Fitting an antibody to an acidic site on a MafI family immunity protein

Carboxylates are awkward to cover. They are comfortable in water, and a binder that strips that water away must offer charges or hydrogen bonds in return. This largely helical site on a MafI family immunity protein mixes aspartates and glutamates with a tryptophan and a patch of leucine and valine, so an antibody has to deal with charged and greasy surfaces side by side.

The target sequence: MDLLKQEYVANAVTLFDLRLSESEITIYLDCINFMLEYCSDEQINQSINQYIACMDKEELSWRRDDLLVLIKSIEHKDFIPDRYK

The starting antibody Fv: VH: DVQLQESGPSLVKPSQTLSLTCSVTGDSIKFRRLSWIRKFPGNRLEYMGYVDSNGVAFYNPSLKSRISITRDTSKNQYYLDLNSVTTEDTATYYCANYALEYWGQGTLVTVSA VL: DIVLTQSPATLSVTPGNSVSLSCRASQSIGFSLHWYQQKSHESPRLLIKYALLLASGIPSRFSGSGSGTDFTLSINSVETEDFGMYFCQQSLSGLWTFGGGTKLEIK

Predicted starting complex, target first:
């Protein structure tokens, strides 16, 4: 993972341009899918910081879909595990 | 499986409070988020806001002075209150899960004298 | 606010033909664009998530493409059950917004 660019947007949001390989993306997908399958709602709903949105399975599913769309968008899938093809 | 059903009055007078209930069956709302959306005559959809699994709400800024979204986990229900309504608040009101995947059937609320 | 502009407002098509519906965002939203169908007297039905991902239970004749500011919903070989309204919706951050809709009607 390489940081390419960092940008502050007027809505008080910092954006990061990162370089990630498809294999790095699949690692994060596997982590999220493990949490969705093996964690209870209570385990997922742990919040370390009251200033962020609470973590729940809907939020995890969105993070999964964000990453899954990247895999869907690539032309050459030779190094994509079959579970994501 | 999971079902959402809106209920409440179909007619509200101007200046009154519009109050709706979203009843959830087939799942506990304890760890879920819920959105309210309305559709005006003429097919314009407006996102009204949501309430999270801690009972904290986020509101559309255009409604922030008039809107309240709450829940009661013991009744498995969510609530929408919209104060000081005008005829411009006439719309079909929907509850949906936060990701907008599952929608209630919707309830038409007419605001008229 | 992020404004979504859908075109055309109305699209007339003969069943069996293919169509494409456009949604343009006033600023880049990445893949954070979702498509809904709404038939008369029904609730909206999610078709496409994140511009590209087919929602569960949706026929494969529906597909989405695009990223950033320009997005397309494609319907291959339109069926009589497909007529109705189509809306796009953005979920990037802040206030979520919908497009004005495209009415798909029989020619």
């Amino acid at each position: 993972m390489d940081l390419l660019k960092q940008e502050y947007v007027a809505n008080a949001v910092t954006l990061f341009d990162l370089r990630l390989s498809e294999s790095e993306i699949t690692i994060y997908l596997d982590c999220i899918n493990f949490m969705l399958e093996y964690c209870s709602d209570e385990q997922i709903n742990q919040s370390i910081n009251q200033y962020i949105a609470c973590m729940d399975k809907e939020e995890l599913s969105w993070r999964r879909d964000d990453l899954l769309v990247l895999i869907k968008s690539i032309e050459h899938k030779d190094f994509i595990p079959d579970r994501y093809k | 499986d999971v079902q959402l059903q809106e209920s409440g009055p179909s007619l509200v007078k101007p200046s009154q409070t519009l109050s709706l209930t979203c009843s959830v069956t087939g799942d506990s709302i304890k760890f879920r988020r819920l959105s309210w959306i309305r559709k005006f005559p003429g097919n314009r959809l407006e996102y009204m806001g949501y309430v999270d699994s801690n009972g904290v709400a986020f509101y559309n800024p255009s409604l922030k002075s008039r809107i309240s979204i709450t829940r009661d986990t013991s009744k498995n229900q969510y609530y929408l209150d919209l104060n000081s309504v005008t005829t411009e608040d006439t719309a079909t009101y929907y509850c949906a899960n936060y990701a907008l995947e599952y929608w209630g059937q919707g309830t038409l609320v007419t605001v008229s004298a | 606010d992020i404004v979504l502009t859908q075109s055309p407002a109305t699209l007339s098509v003969t069943p069996g033909n293919s169509v494409s519906l456009s949604c343009r965002a006033s600023q880049s939203i990445g893949f954070s664009l979702h498509w809904y169908q709404q038939k008369s007297h029904e609730s909206p039905r999610l078709l496409i998530k994140y511009a590209l991902l087919l929602a569960s239970g949706i026929p494969s004749r529906f597909s989405g493409s695009g990223s950033g500011t320009d997005f397309t919903l494609s319907i291959n070989s339109v069926e009589t059950e497909d007529f109705g309204m189509y809306f796009c919706q953005q979920s990037l951050s802040g206030l979520w917004t919908f497009g004005g809709g495209t009415k798909l009607e029989i020619k």

Residues are numbered sequentially along each chain, not by an antibody scheme. Every structure and binding outcome here is computed, and none is measured. Each step modifies the running best, initially the starting antibody.

We begin with heavy-chain R32Y and S53W. The arginine forms a salt bridge with target D41, while the serine grazes target N45, C54 and D56. The variant's predicted affinity comes out behind the running best. The complex cannot be modelled with confidence, so there are no new contacts to read. Lost charge or added bulk could be responsible.

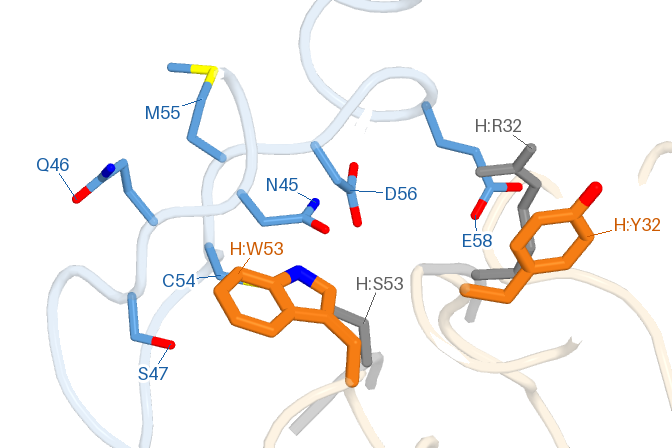
Heavy-chain R32Y and S53W near target N45, C54, D56 and E58, with old side chains in gray, new ones in orange and target residues in blue. Here and below, any dashes link polar atoms that lie close in one sampled model; the discussion ignores those that don't recur across predictions.

Heavy-chain R32K alters the same partner of target D41, this time alone. With this change, the running best is expected to remain the better binder. Again no reliable pose emerges. Lysine keeps the charge, so arginine's reach or its broad hydrogen-bonding head may be what matters here.

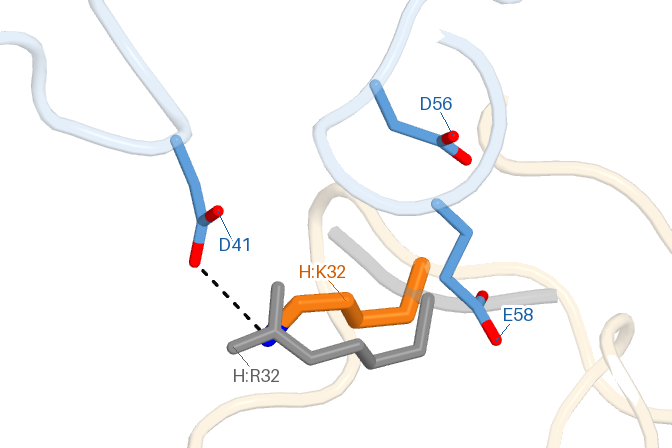
Heavy-chain R32K with target D41, D56 and E58.

The next step pairs heavy-chain F31Y with light-chain S91R. The phenylalanine lies against target D41, E42 and N45, and the serine has no lasting contact. In silico, affinity improves over the running best, and both changes are carried forward. Tyrosine keeps the same neighbors, and the arginine reaches target W62. Around that tryptophan, heavy-chain E101 gains a hydrogen bond as heavy-chain Y98 and light-chain W96 lose contact. A hydroxyl plausibly suits the polar patch, and arginine often sits well against an aromatic ring, but the credit cannot be divided.

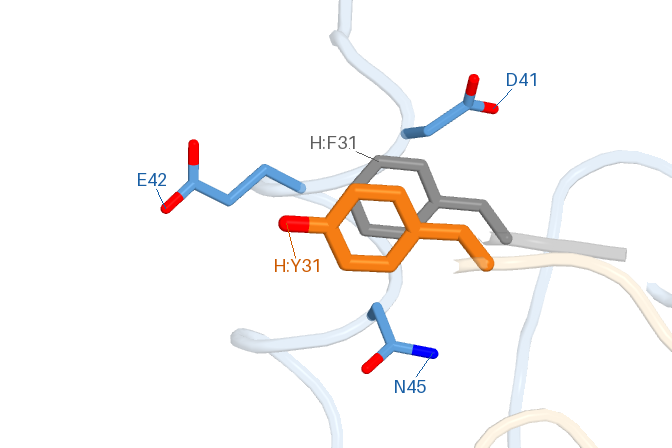
Heavy-chain F31Y with target D41, E42 and N45.

Now come heavy-chain R33K and A99H. The arginine bridges to target D56 and E59. The alanine touches target E58 and W62, and its backbone hydrogen-bonds to E58. The result is a tighter predicted binder, which becomes the running best. Lysine keeps the E59 bridge and rests on target C54, while histidine hydrogen-bonds to E59 and lies against W62. Heavy-chain R32 picks up the bridge to D56. Together the changes seem to distribute polar partners better across the acids.

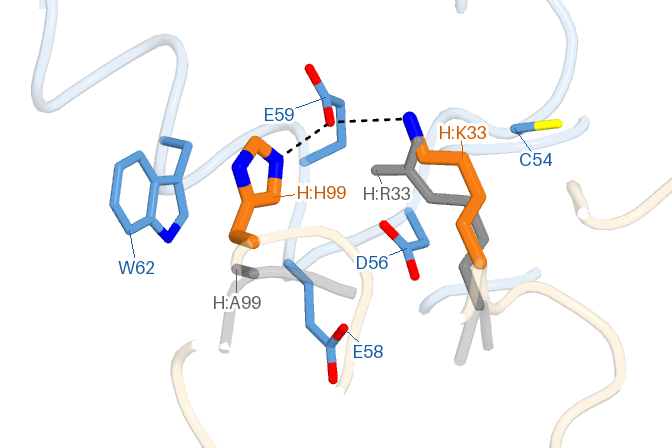
Heavy-chain R33K and A99H with target C54, D56, E58, E59 and W62.

Light-chain S32K replaces a serine that has no consistent contact with the target. Set against the running best, its computed affinity comes out ahead, and the change is kept. The lysine forms a salt bridge with target D66. Nothing else is gained or lost, so the likely explanation is simple: a longer, positive side chain reaches an acid that serine could not.

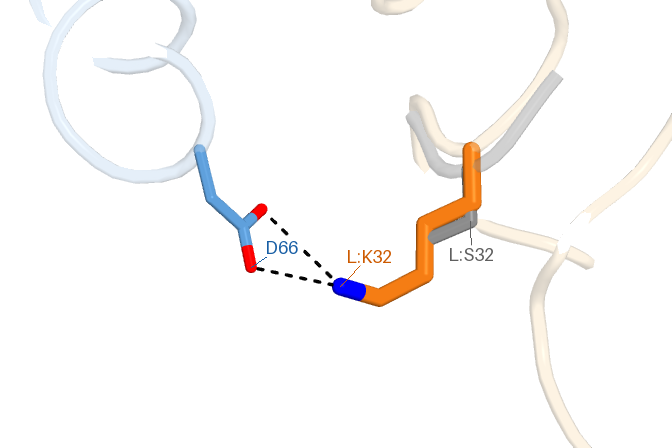
Light-chain S32K with target D66.

Heavy-chain K33I and H99L follow. Both old residues pair with target E59, with the lysine also touching target C54 and the histidine target W62. The prediction leaves the running best as by far the better binder. Isoleucine only brushes target A53, and leucine sits against target E58, E59 and W62 without a hydrogen bond. Covering E59 while removing its polar partners is probably costly.

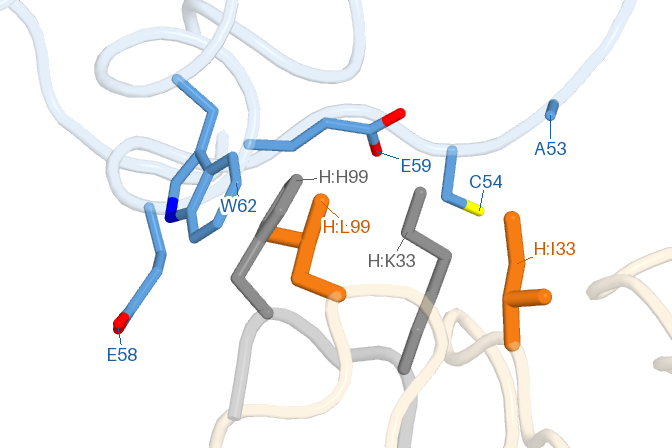
Heavy-chain K33I and H99L with target A53, C54, E58, E59 and W62.

Light-chain L53T changes a leucine nestled among target D65, L68, V69 and K72. Modelled affinity declines sharply relative to the running best. Threonine retains only a glancing contact with K72. It is likely too short and too polar to cover this hydrophobic stretch of helix.

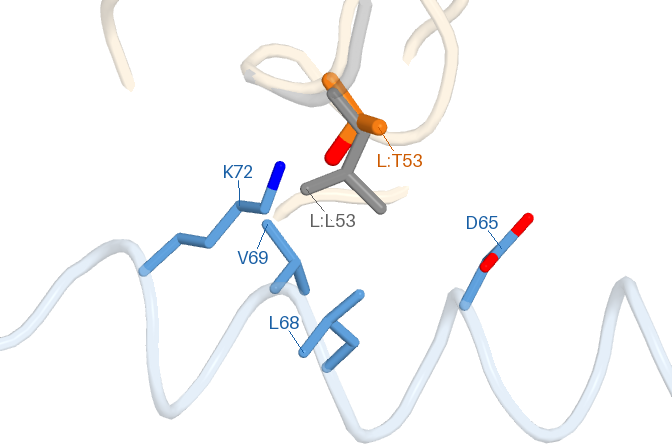
Light-chain L53T with target D65, L68, V69 and K72.

Next are heavy-chain R32L and E101R. By now the arginine bridges to target D41, D56 and E58. The glutamate hydrogen-bonds to target W62 but sits near the like-charged E58. This variant is predicted to bind more loosely than the running best. The new arginine does bridge to E58, but leucine finds no steady partner, and heavy-chain Y31 slips off target D41 and E42. The new bridge apparently cannot repay what the pair gives up.

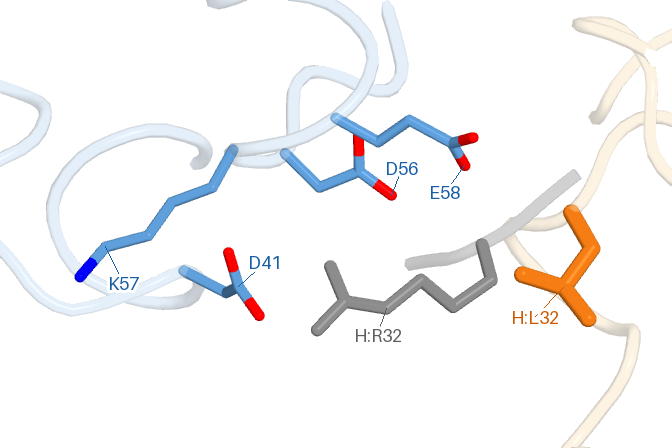
Heavy-chain R32L with target D41, D56, K57 and E58.

Heavy-chain K33P replaces the lysine that touches target C54 and bridges to target E59. Its predicted affinity falls far behind the running best. Proline makes no lasting contact, and heavy-chain Y31 again loses target D41 and E42. Besides removing the charge, proline restricts the backbone and may reshape the loop.

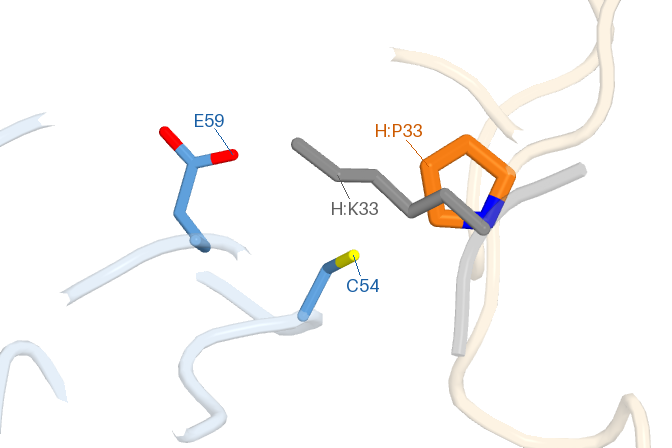
Heavy-chain K33P with target C54 and E59.

Heavy-chain E101L arrives with light-chain L52S. The glutamate is hydrogen-bonded to target W62, close to target E58, and the leucine rests on target V69 and S73. The running best is expected to stay much the stronger binder. The new leucine touches E58 but not W62, serine scarcely reaches V69, and heavy-chain Y31 loses target D41 and E42. The lost hydrogen bond, the lost hydrophobic cover or both may outweigh any relief from charge repulsion.

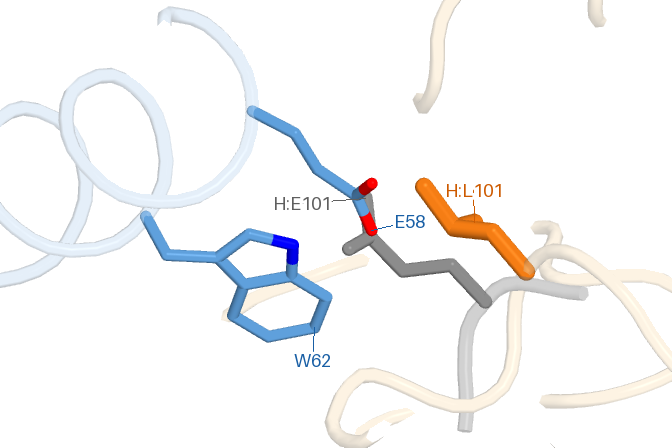
Heavy-chain E101L with target E58 and W62, the old binder laid onto the new pose.

Heavy-chain D52Y swaps an aspartate that sits against target C54. In silico, affinity is about on par with the running best, which stays in place. Tyrosine touches the same cysteine, and heavy-chain N54 gains contact there as heavy-chain K33 loses it. The ring seems to reshuffle contacts without adding much.

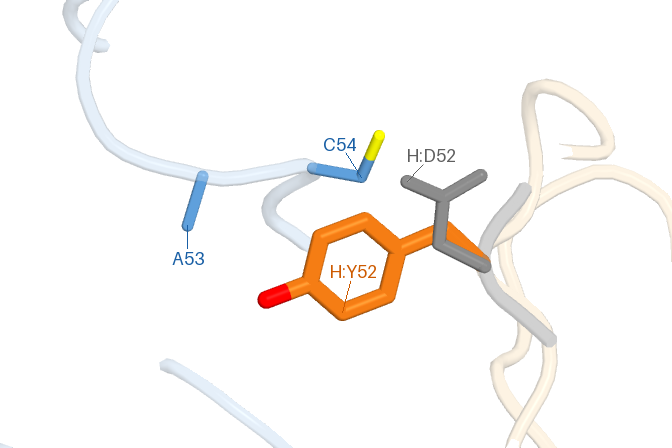
Heavy-chain D52Y with target A53 and C54.

Light-chain R91L replaces the arginine lying against target W62. The resulting antibody is a looser predicted binder than the running best. Leucine, like the original serine, makes no steady contact. This suggests that arginine earns its place through its length and perhaps its charge.

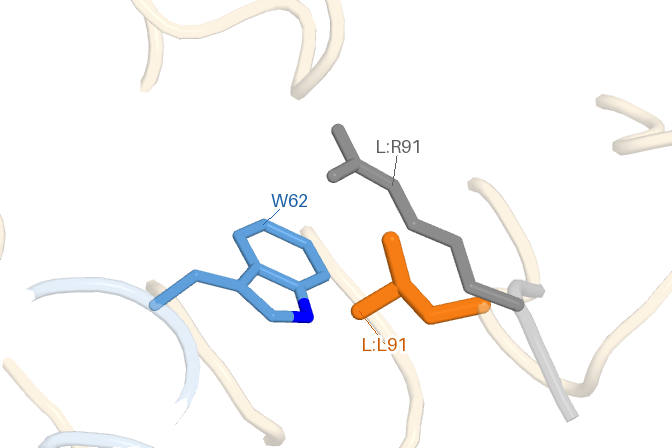
Light-chain R91L with target W62.

Heavy-chain Y98K alters a tyrosine that only skims target E59. Computed affinity comes out roughly even with the running best, and the change is not kept. The lysine does bridge to E59, with small rearrangements around target C54. That glutamate already has heavy-chain K33 and H99 as partners, so another may add little.

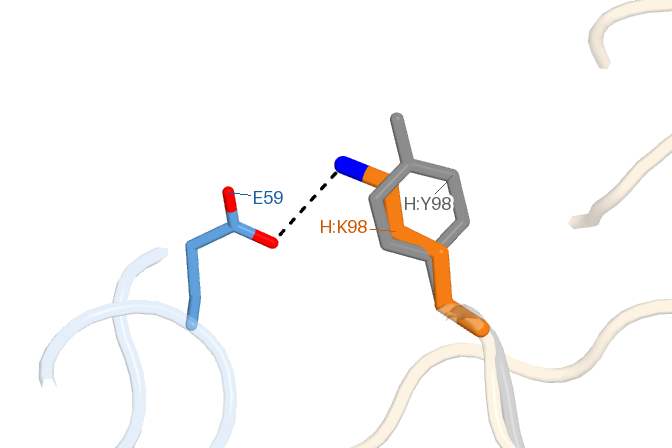
Heavy-chain Y98K with target E59.

Light-chain L53F returns to the leucine among target D65, L68, V69 and K72. The running best is predicted to remain the better binder. Phenylalanine touches the same residues, so the contacts do not explain the loss. Taken with the threonine result, it hints that the patch favors leucine's size and shape.

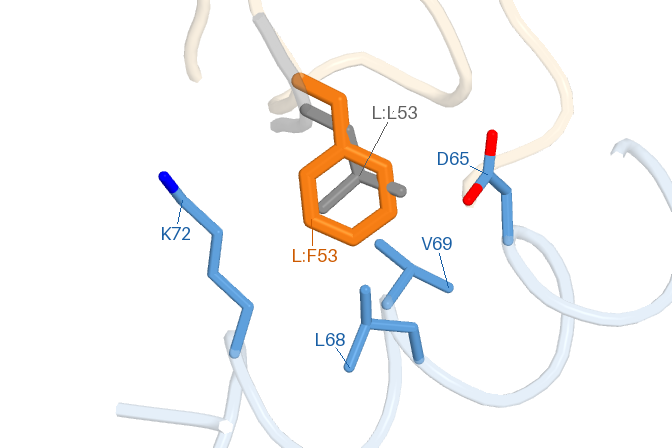
Light-chain L53F with target D65, L68, V69 and K72.

Heavy-chain Y31L is then combined with light-chain L53F. The tyrosine covers target D41, E42 and N45, and the light-chain leucine occupies its helical patch. Modelled affinity declines relative to the running best. Phenylalanine again keeps the patch's contacts, while the new leucine misses N45 and heavy-chain R32 loses target E58. Since L53F is unfavorable by itself, the effect of Y31L remains uncertain.

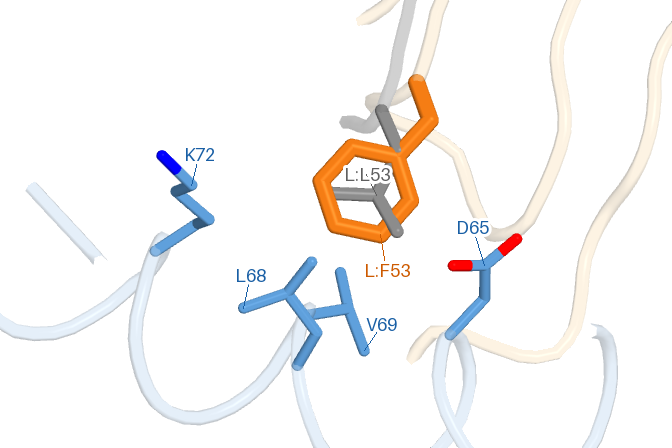
Light-chain L53F, from the variant that includes heavy-chain Y31L, with target D65, L68, V69 and K72.

The best design overall carries heavy-chain F31Y, R33K and A99H with light-chain S32K and S91R. It is predicted to bind far better than the start, with moderate confidence in the modelled interface.

Its sequence: VH: DVQLQESGPSLVKPSQTLSLTCSVTGDSIKYRKLSWIRKFPGNRLEYMGYVDSNGVAFYNPSLKSRISITRDTSKNQYYLDLNSVTTEDTATYYCANYHLEYWGQGTLVTVSA VL: DIVLTQSPATLSVTPGNSVSLSCRASQSIGFKLHWYQQKSHESPRLLIKYALLLASGIPSRFSGSGSGTDFTLSINSVETEDFGMYFCQQRLSGLWTFGGGTKLEIK

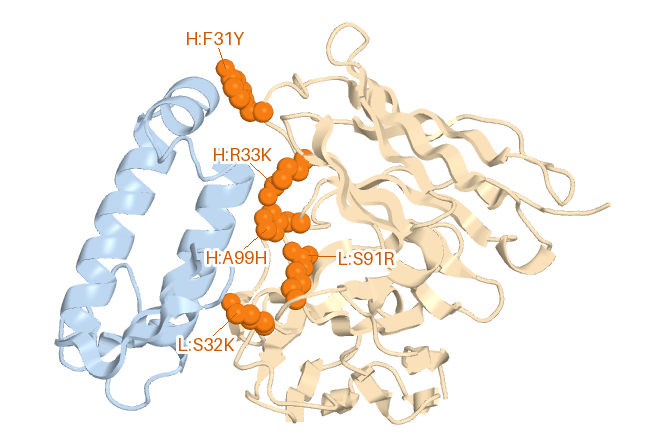
The final complex, with the target in pale blue, the binder in pale orange and side chains that differ from the start as orange spheres.

The predictions favor well-placed partners for this target's acids: arginine at heavy-chain 32 for D41, D56 and E58, lysine and histidine at heavy-chain 33 and 99 for E59, and lysine at light-chain 32 for D66. Tyrosine at heavy-chain 31 and the hydrogen bond from heavy-chain E101 also look useful, though neither is tested alone. Target W62 appears to want the long reach of arginine at light-chain 91. The helix around target V69 favors leucine at light-chain 53 and probably at 52.

The predictions argue against trading the acids' partners for hydrocarbon or proline, against lysine at heavy-chain 32, and against a small polar or bulky aromatic residue at light-chain 53. Extra positive charge seems to pay where it reaches an acid that lacks a charged partner, and to do little where that acid is already served.